Researcher: The target is an HPr family phosphocarrier protein from Eubacteriales, part of a family that relays phosphate during bacterial sugar uptake; the stretch used here may be one domain of it. Target sequence: MITRKMVVNIKEDSEGKLPVAMFVQVASRFDSKIYLELEDKKINAKSIMGMMSLPFYANEELLVSCEGADEAEAIETIEEFLQS
The starting binder is an antibody Fv, heavy chain then light chain: VH: EVQLQQSGPELVQPGASVKISCKTSGYTFSDEDFHWVKQSHGKSLEWIGGIDIDFGIVSYKQSFKDKATLTVDKSSSTAYMELNSLTSEDSAVYYCATNYFVYWGQGTLVTVSA VL: DILLTQSPAILSVSPGERVSFSCRASQSVRNRLHWFQQRINGSPRLLIEYIDSLASGIPSRFSGSGSGTDFTLTINSVESEDIADYYCQQFYKGTFTFGSGTKLEIK

In silico complex, binder last:
């Protein structure tokens, strides 16, 4: 399992929010389990329902966890997405 | 081969409740949401709501918030939708879908008799 | 709520003709638009993801285009197996909406 702090820096949403549907599609490409933590809440990155339950604004800090055979590629891809 | 098998057709009285099941097979129970869709005869598809498998986080279309209740049972790889206080306007085919609408169930016909 | 209006409601064409389906959103949905096919007595089938990406197993005669609020599904040479209803779907800003649908008929 790899865990890393990441900061949301997304340019696609005019409200400065994470584009949830695109993010979920990127996360779903990996076999690893992928979780985001914000404060005391934990969200499955592959769930549209979970991801839409919280707004993820620009400059927010998240804890991202990836666990599985492709966890190293997954965590790098998620970080790249968050900085796009 | 992935299959979503829904429970069979229901003929019910007005005011009753019905619980529709959607069981996955040929697929490791996934991290994706389950979605439910209504299709009345001669009408378009209407999203009812979706549920997160891991934490049970649900979202409903506002018009279904008091009509539908979504649950999942991870141990049996089954999603459920309960419809309450049925009226003739609830007569429809109901679909479940998962994997971002790639996999769909065969549909469950619900008929509310007068 | 984001409304999807499809036009026309019915398309009647001959085999081999090119046909286009229109979907208009009441506000921008960016690229969050999918297309579905539903044959008589069948479940919906995903055709196109994100405006223009063909889903797995979908014939190359299907294509999608558009942006923002105006979207088009095209079949460049209609076959008899394409007789179905066609729906657009948006998934922008927390809800899912299907369009009104267009029925494809063969003359």
């Amino acid at each position: 399992m790899i865990t890393r702090k990441m900061v949301v820096n997304i340019k696609e949403d005019s409200e400065g929010k994470l584009p949830v549907a695109m993010f979920v599609q990127v996360a779903s490409r990996f076999d690893s389990k992928i979780y985001l933590e914000l404060e005391d809440k934990k969200i499955n990155a592959k769930s549209i329902m979970g991801m839409m339950s919280l707004p993820f604004y620009a400059n927010e800090e998240l804890l991202v966890s990836c666990e599985g055979a492709d966890e190293a590629e997954a965590i790098e891809t998620i970080e790249e997405f968050l900085q796009s | 081969e992935v299959q979503l098998q829904q429970s069979g057709p229901e003929l019910v009285q007005p005011g009753a409740s019905v619980k529709i099941s959607c069981k996955t097979s040929g697929y490791t129970f996934s991290d994706e949401d389950f979605h439910w869709v209504k299709q009345s005869h001669g009408k378009s598809l209407e999203w009812i709501g979706g549920i997160d498998i891991d934490f049970g986080i649900v979202s409903y279309k506002q018009s279904f918030k008091d009509k539908a209740t979504l649950t999942v049972d991870k141990s049996s790889s089954t999603a459920y939708m309960e419809l309450n206080s049925l009226t003739s306007e609830d007569s429809a085919v109901y679909y479940c879908a998962t994997n971002y609408f790639v996999y769909w169930g065969q549909g469950t016909l619900v008929t509310v008799s007068a | 709520d984001i409304l999807l209006t499809q036009s026309p409601a019915i398309l009647s064409v001959s085999p081999g003709e090119r046909v286009s389906f229109s979907c208009r959103a009441s506000q921008s949905v960016r690229n969050r638009l999918h297309w579905f096919q539903q044959r008589i007595n069948g479940s919906p089938r995903l055709l196109i993801e994100y405006i223009d990406s063909l889903a797995s197993g979908i014939p190359s005669r299907f294509s999608g285009s558009g942006s923002g609020t105006d979207f088009t599904l095209t079949i460049n040479s209609v076959e008899s197996e394409d007789i179905a209803d066609y729906y657009c779907q948006q998934f922008y800003k927390g809800t899912f909406t299907f369009g009104s649908g267009t029925k494809l008929e063969i003359k």
I number residues sequentially along each chain and mark the binder's with H: or L:. What does the site look like?

Modeller: Two helical stretches of the target, A21 to S28 and I48 to S53, give it a greasy face rich in methionine. Beside them lie Y35 and the strand K42 to N44, with the loop residues K46 and S47 close by. The lysines K33, K42 and K46 make that side positively charged. In the starting model the heavy chain covers the strand, the loop and the second helix, while the light chain reaches A21, Q25, I48 and M49. All of this, outcomes included, is what a structure prediction model expects, and real binding may not follow it.

Researcher: Start with a pair: D to R at position H:52 and N to Y at position L:31. H:D52 hydrogen-bonds to and packs against target S47; L:N31 has no steady contact. Do they help or hurt?

Modeller: They hurt, by prediction, and the starting design stays the baseline. The model doesn't place either new side chain with confidence, so there are no new contacts to read. A likely factor is charge: arginine puts a positive group near target lysines where an acid had been. The pairing leaves tyrosine's share unknown.

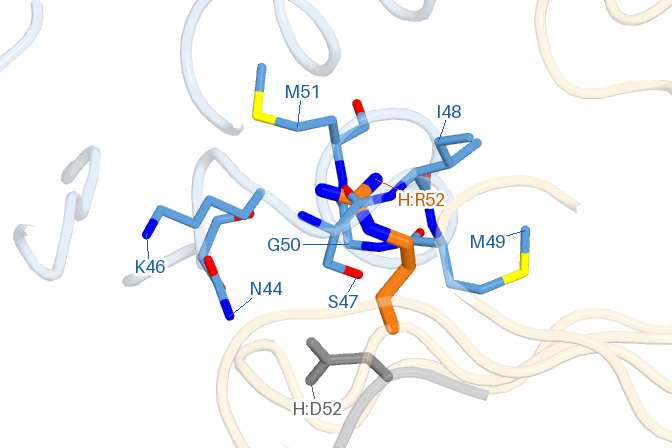
H:D52R laid onto the earlier design's pose, with the old side chain gray, the new one orange and target residues N44, K46, S47, I48, M49, G50 and M51 blue. These views use one predicted model apiece and draw its polar contacts as dashes; only those that persist from model to model count as bonds in the text.

Researcher: H:D54 hydrogen-bonds to target Y35 and N44. If I introduce D to Y at position H:54, does predicted binding go down?

Modeller: Yes, it is predicted to drop, so the baseline doesn't move. The tyrosine has no reliable modelled position. My inference is that a bulky, uncharged ring is a poor substitute for a small acid that was bonding to two polar partners.

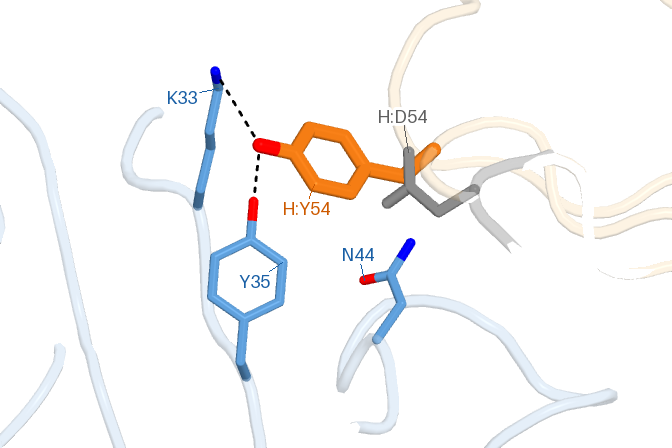
H:D54Y beside target residues K33, Y35 and N44.

Researcher: Next, I to Y at position H:51 with G to Y at position L:94. H:I51 only grazes target M49, and L:G94 only grazes M52. Classify the effect on interface affinity: enhancing, neutral or detrimental?

Modeller: Detrimental, as modelled, and the baseline stands. Neither tyrosine is placed confidently. Both substitutions add a lot of bulk where the old residues sat lightly against the target, so crowding is a reasonable guess, though the trial can't say at which position.

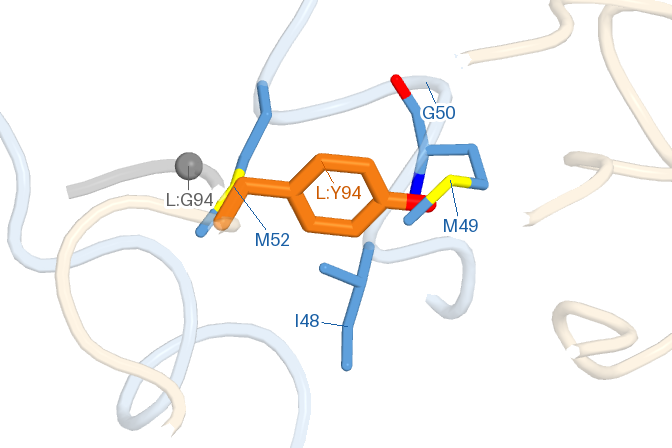
L:G94Y laid onto the earlier design's pose, near target residues I48, M49, G50 and M52.

Researcher: L:F96 packs against target I48 and M49. Does F to L at position L:96 help or hurt?

Modeller: It hurts, according to the prediction, and phenylalanine stays. The model gives no dependable position for the leucine. Leucine is still greasy, so the likely loss is the broad aromatic ring that lay against the isoleucine and methionine.

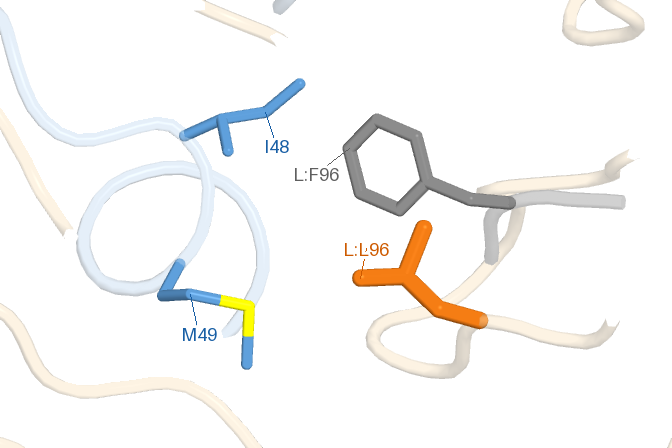
L:F96L with target residues I48 and M49.

Researcher: Now D to Q at position H:54 together with Y to R at position H:100. H:D54 holds target Y35 and N44 as before. H:Y100 packs against V24, S28 and I48, and its side chain hydrogen-bonds to the backbone of K46. Does predicted binding go down?

Modeller: Yes, the computed binding falls, and the baseline is unchanged. Neither new residue has a trustworthy pose. The pair removes a negative charge and adds a positive one on a site that already carries lysines, which plausibly counts against it. The two effects can't be separated here.

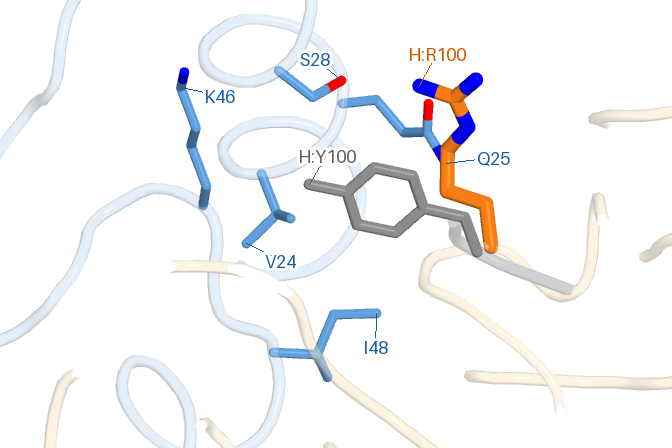
H:Y100R laid onto the earlier design's pose, near target residues V24, Q25, S28, K46 and I48.

Researcher: Same position, different residue: D to E at position H:54, again giving up an aspartate bonded to Y35 and N44. Enhancing, neutral or detrimental?

Modeller: Enhancing, by prediction, so H:E54 joins the baseline. The glutamate keeps the hydrogen bonds to target Y35 and N44 and also packs against Y35. Elsewhere, L:R32 now packs against M22. The simple reading is that glutamate keeps the acid and its longer side chain offers more surface to the tyrosine.

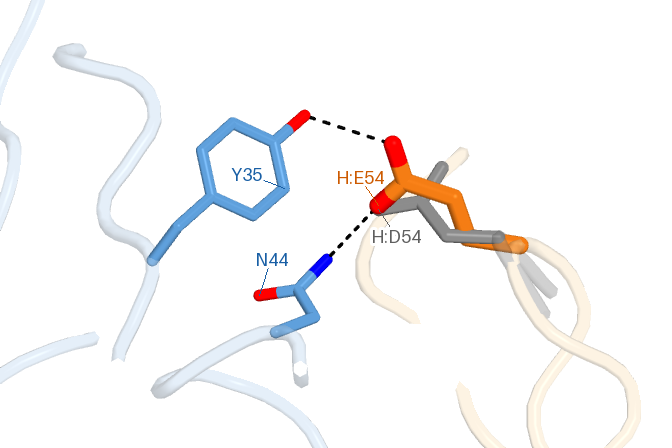
H:D54E with target residues Y35 and N44.

Researcher: From that baseline, I to V at position H:57 and N to G at position H:99. H:I57 packs against target G50, and H:N99 has no steady contact. Help or hurt?

Modeller: They hurt, and the predicted loss is large; neither is kept. The model is unsure of both new residues. Valine is smaller than isoleucine and may fill the space by G50 less well, while glycine could loosen the heavy chain's third loop. Which matters more is open.

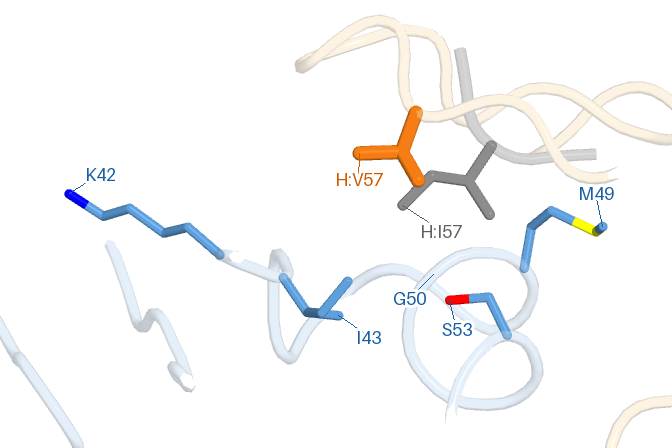
H:I57V near target residues K42, I43, M49, G50 and S53.

Researcher: H:D33 hydrogen-bonds to target S47 and to the backbone of I48 and M49, and packs against S47 and M49. H:S59 just grazes M49 and M52. If I introduce D to S at position H:33 and S to A at position H:59, does predicted binding go down?

Modeller: Yes, and steeply in the model, so the baseline holds. No confident placement exists for either new side chain. Serine is shorter than aspartate and uncharged, so it probably can't support the same set of bonds. That makes H:33 the likelier source of the loss, but the pairing prevents proof.

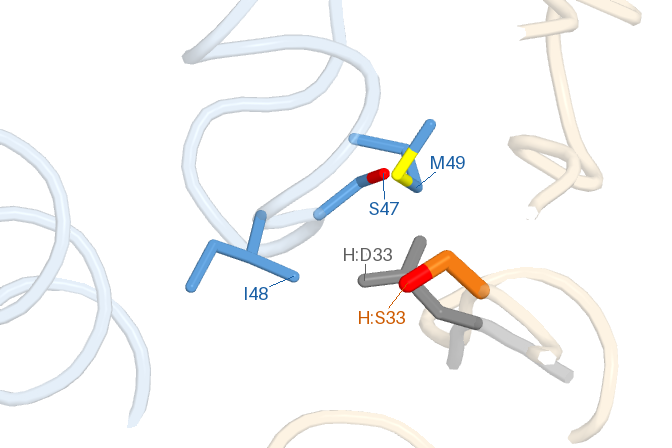
H:D33S with target residues S47, I48 and M49.

Researcher: On the light chain, A to V at position L:55 and Y to N at position L:92. L:A55 has no steady contact; L:Y92 grazes target E15. How would you classify the pair?

Modeller: Neutral, as predicted, and the baseline is left alone. Neither new residue makes a steady contact. L:F91 gains packing on M52, while H:E54 loses its hydrogen bond to N44 and L:R32 its packing on M22. With so little contact at the edited positions to begin with, a small effect is unsurprising.

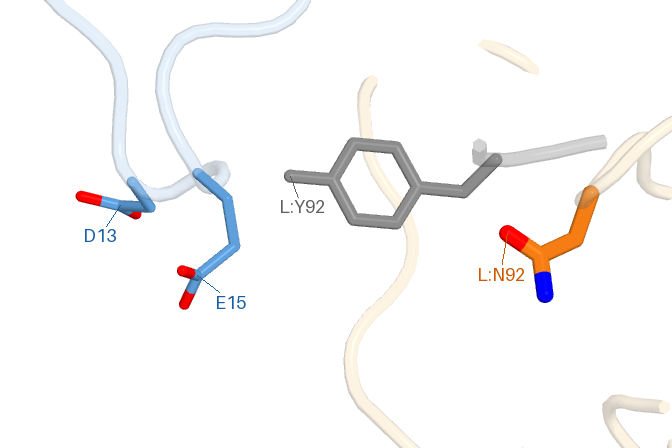
L:Y92N with target residues D13 and E15.

Researcher: Then E to H at position H:32 and R to V at position L:32. H:E32 has no steady contact, and L:R32 packs against target M22. Do they help or hurt?

Modeller: They help, by a wide margin in the prediction, and both enter the baseline. L:V32 now packs against A21; H:H32 still has no steady contact. A small greasy side chain suits an alanine, which may be part of the reason. The contacts don't show what the histidine does, so the credit stays shared.

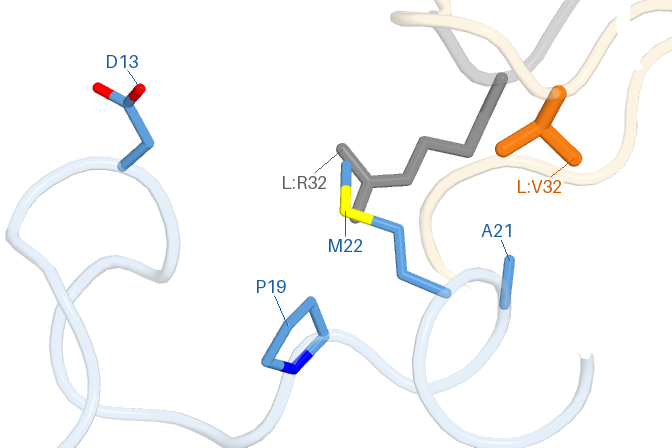
L:R32V with target residues D13, P19, A21 and M22.

Researcher: H:F55 packs across target Y35, K42, I43 and N44. If I introduce F to L at position H:55, does predicted binding go down?

Modeller: Yes, it is expected to drop, and phenylalanine stays in the baseline. The leucine only brushes K42 and I43. H:D52 also loses its packing on S47, and H:I57 shifts from G50 to S53. The smaller side chain, without a ring, apparently can't cover the same stretch of strand.

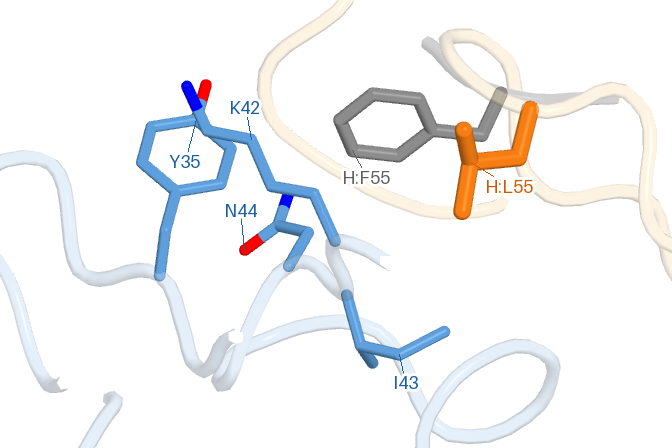
H:F55L with target residues Y35, K42, I43 and N44.

Researcher: Next, G to S at position H:50 with F to Y at position L:96. H:G50 grazes target M49; L:F96 packs against I48 and M49. Enhancing, neutral or detrimental?

Modeller: Detrimental, and strongly so in the model; the baseline keeps both old residues. H:S50 now packs against M49, but L:Y96 merely skims I48 and M49. H:W47 loses M49, L:F91 loses A21, and H:I57 trades G50 for M49 and S53. Tyrosine's added hydroxyl may sit poorly against greasy neighbors, though the serine could equally be to blame.

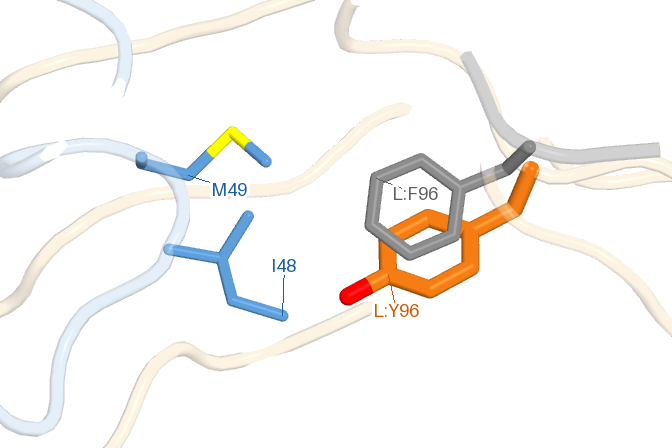
L:F96Y with target residues I48 and M49.

Researcher: Back to H:52, with D to N, plus Y to K at position L:50. In the current baseline H:D52 packs against target S47, and L:Y50 packs against Q25. Help or hurt?

Modeller: They hurt badly, by prediction, and neither is adopted. Yet H:N52 hydrogen-bonds to S47 and L:K50 still packs against Q25. Around them, H:F55 loses N44, H:I57 loses G50, and H:Y100 swaps S28 for Q25, while H:N99 gains a hydrogen bond to the backbone of K46. The contacts alone don't account for so large a fall. Both substitutions make the binder less negative, which may matter near the lysines.

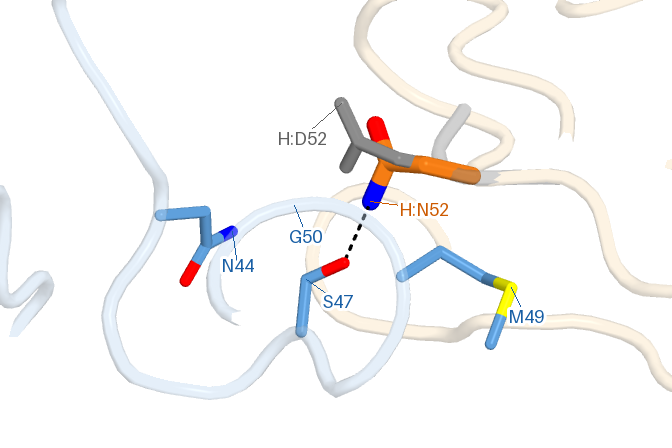
H:D52N with target residues N44, S47, M49 and G50.

Researcher: Two heavy-chain positions without steady contact: S to T at position H:30 and I to P at position H:53. Does predicted binding go down?

Modeller: No, it goes up in the prediction, and both are carried forward. H:T30 just grazes target N44, and H:P53 touches nothing steadily. H:H32 now packs against K46 and H:I57 against M49, while L:K93 gives up a salt bridge with E15. Proline may stiffen its loop, but that is a guess, and the gain belongs to the pair.

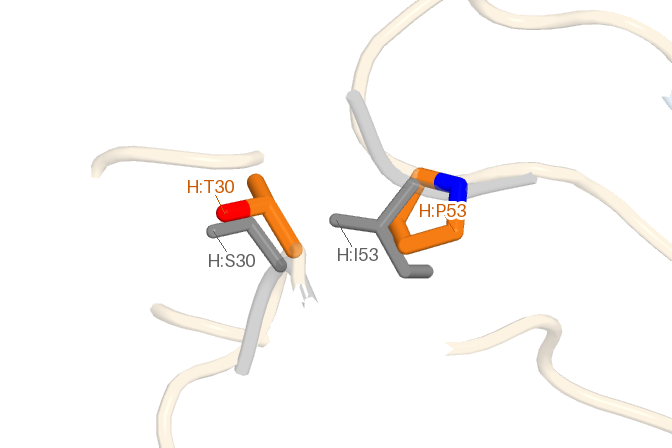
H:S30T and H:I53P, with no target residue close enough to be drawn.

Researcher: H:V58 has no steady target contact. Classify V to I at position H:58.

Modeller: Neutral, by prediction, so valine remains in the baseline. The isoleucine doesn't reach the target steadily either. One greasy residue replaces another of similar shape away from the contacts, so little change makes sense.

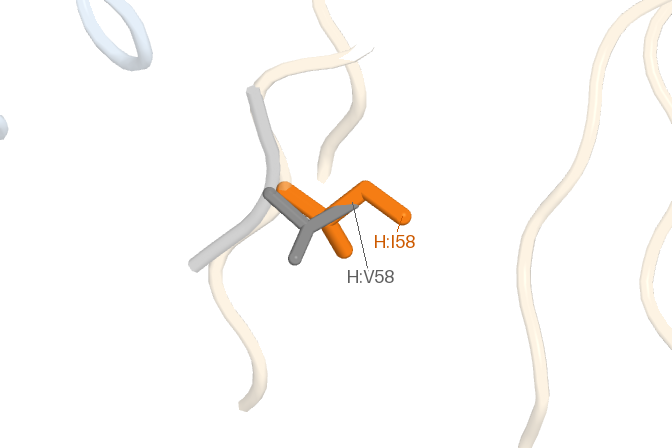
H:V58I, with no target residue close enough to be drawn.

Researcher: With its salt bridge already gone, L:K93 only grazes target M52. Does K to G at position L:93 help or hurt?

Modeller: Neither, as far as the model can tell, and lysine stays. The glycine grazes M52 just as the lysine did. In this baseline the long charged side chain seems to contribute little.

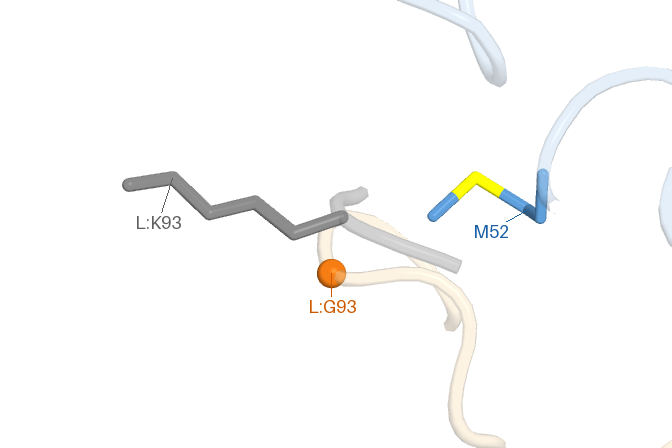
L:K93G with target residue M52.

Researcher: H:D52 is again hydrogen-bonded to and packed against target S47, and H:S59 grazes M49. If I introduce D to L at position H:52 and S to D at position H:59, does predicted binding go down?

Modeller: Yes, the modelled drop is large, and the baseline stays as it was. Neither new residue is confidently placed. Leucine can't replace aspartate's hydrogen bond or charge, and the new acid at H:59 lies near a greasy methionine. Either could contribute.

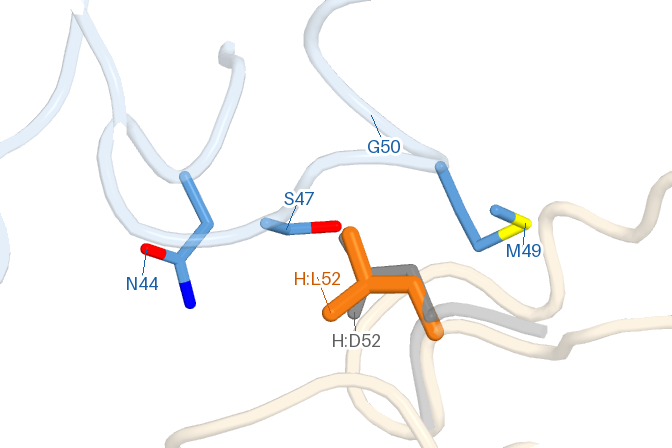
H:D52L with target residues N44, S47, M49 and G50.

Researcher: So where does the baseline finish?

Modeller: With H:S30T, H:E32H, H:I53P, H:D54E and L:R32V. It is predicted to bind far better than the start, with moderate confidence in the modelled interface. Final sequence: VH: EVQLQQSGPELVQPGASVKISCKTSGYTFTDHDFHWVKQSHGKSLEWIGGIDPEFGIVSYKQSFKDKATLTVDKSSSTAYMELNSLTSEDSAVYYCATNYFVYWGQGTLVTVSA VL: DILLTQSPAILSVSPGERVSFSCRASQSVRNVLHWFQQRINGSPRLLIEYIDSLASGIPSRFSGSGSGTDFTLTINSVESEDIADYYCQQFYKGTFTFGSGTKLEIK

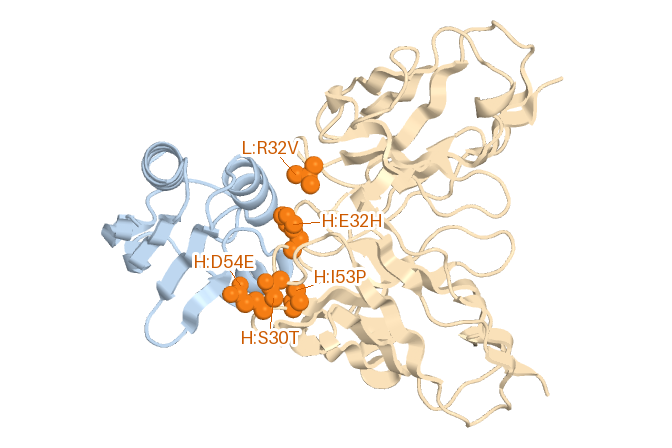
The whole final complex, target pale blue and binder pale orange, with the side chains that differ from the start as orange spheres.

Researcher: What does this target want from a binder?

Modeller: The predictions favor acids on the heavy chain facing the strand and loop. At H:54 glutamate beats aspartate, and tyrosine does worse; glutamine also loses, though alongside another change. At H:52 arginine, asparagine and leucine all lose, each with a partner, so keeping aspartate is the safer choice. H:D33, bonded to S47 and the backbone of I48 and M49, also looks worth keeping, with the same caveat.

Greasy and aromatic side chains belong against the rest. H:F55 covers Y35, K42 and I43, and leucine there is too little. L:F96 sits on I48 and M49: leucine alone is worse, and tyrosine fares badly in a pair. H:Y100 and H:I57 appear to matter too, but were only changed in company. L:V32 fits beside A21 in a pair that does very well. H:W47 and L:F91 also pack here, but were never varied.

What to avoid, then, is positive charge in place of the heavy chain's acids, smaller side chains where a ring covers the surface, and probably extra bulk at H:51 or L:94. H:58 and L:93 tolerate the changes tried, so they offer little leverage. The gains that came with H:30, H:32 and H:53 show that positions with little or no direct contact can still matter in the model, for reasons its contacts leave partly unexplained.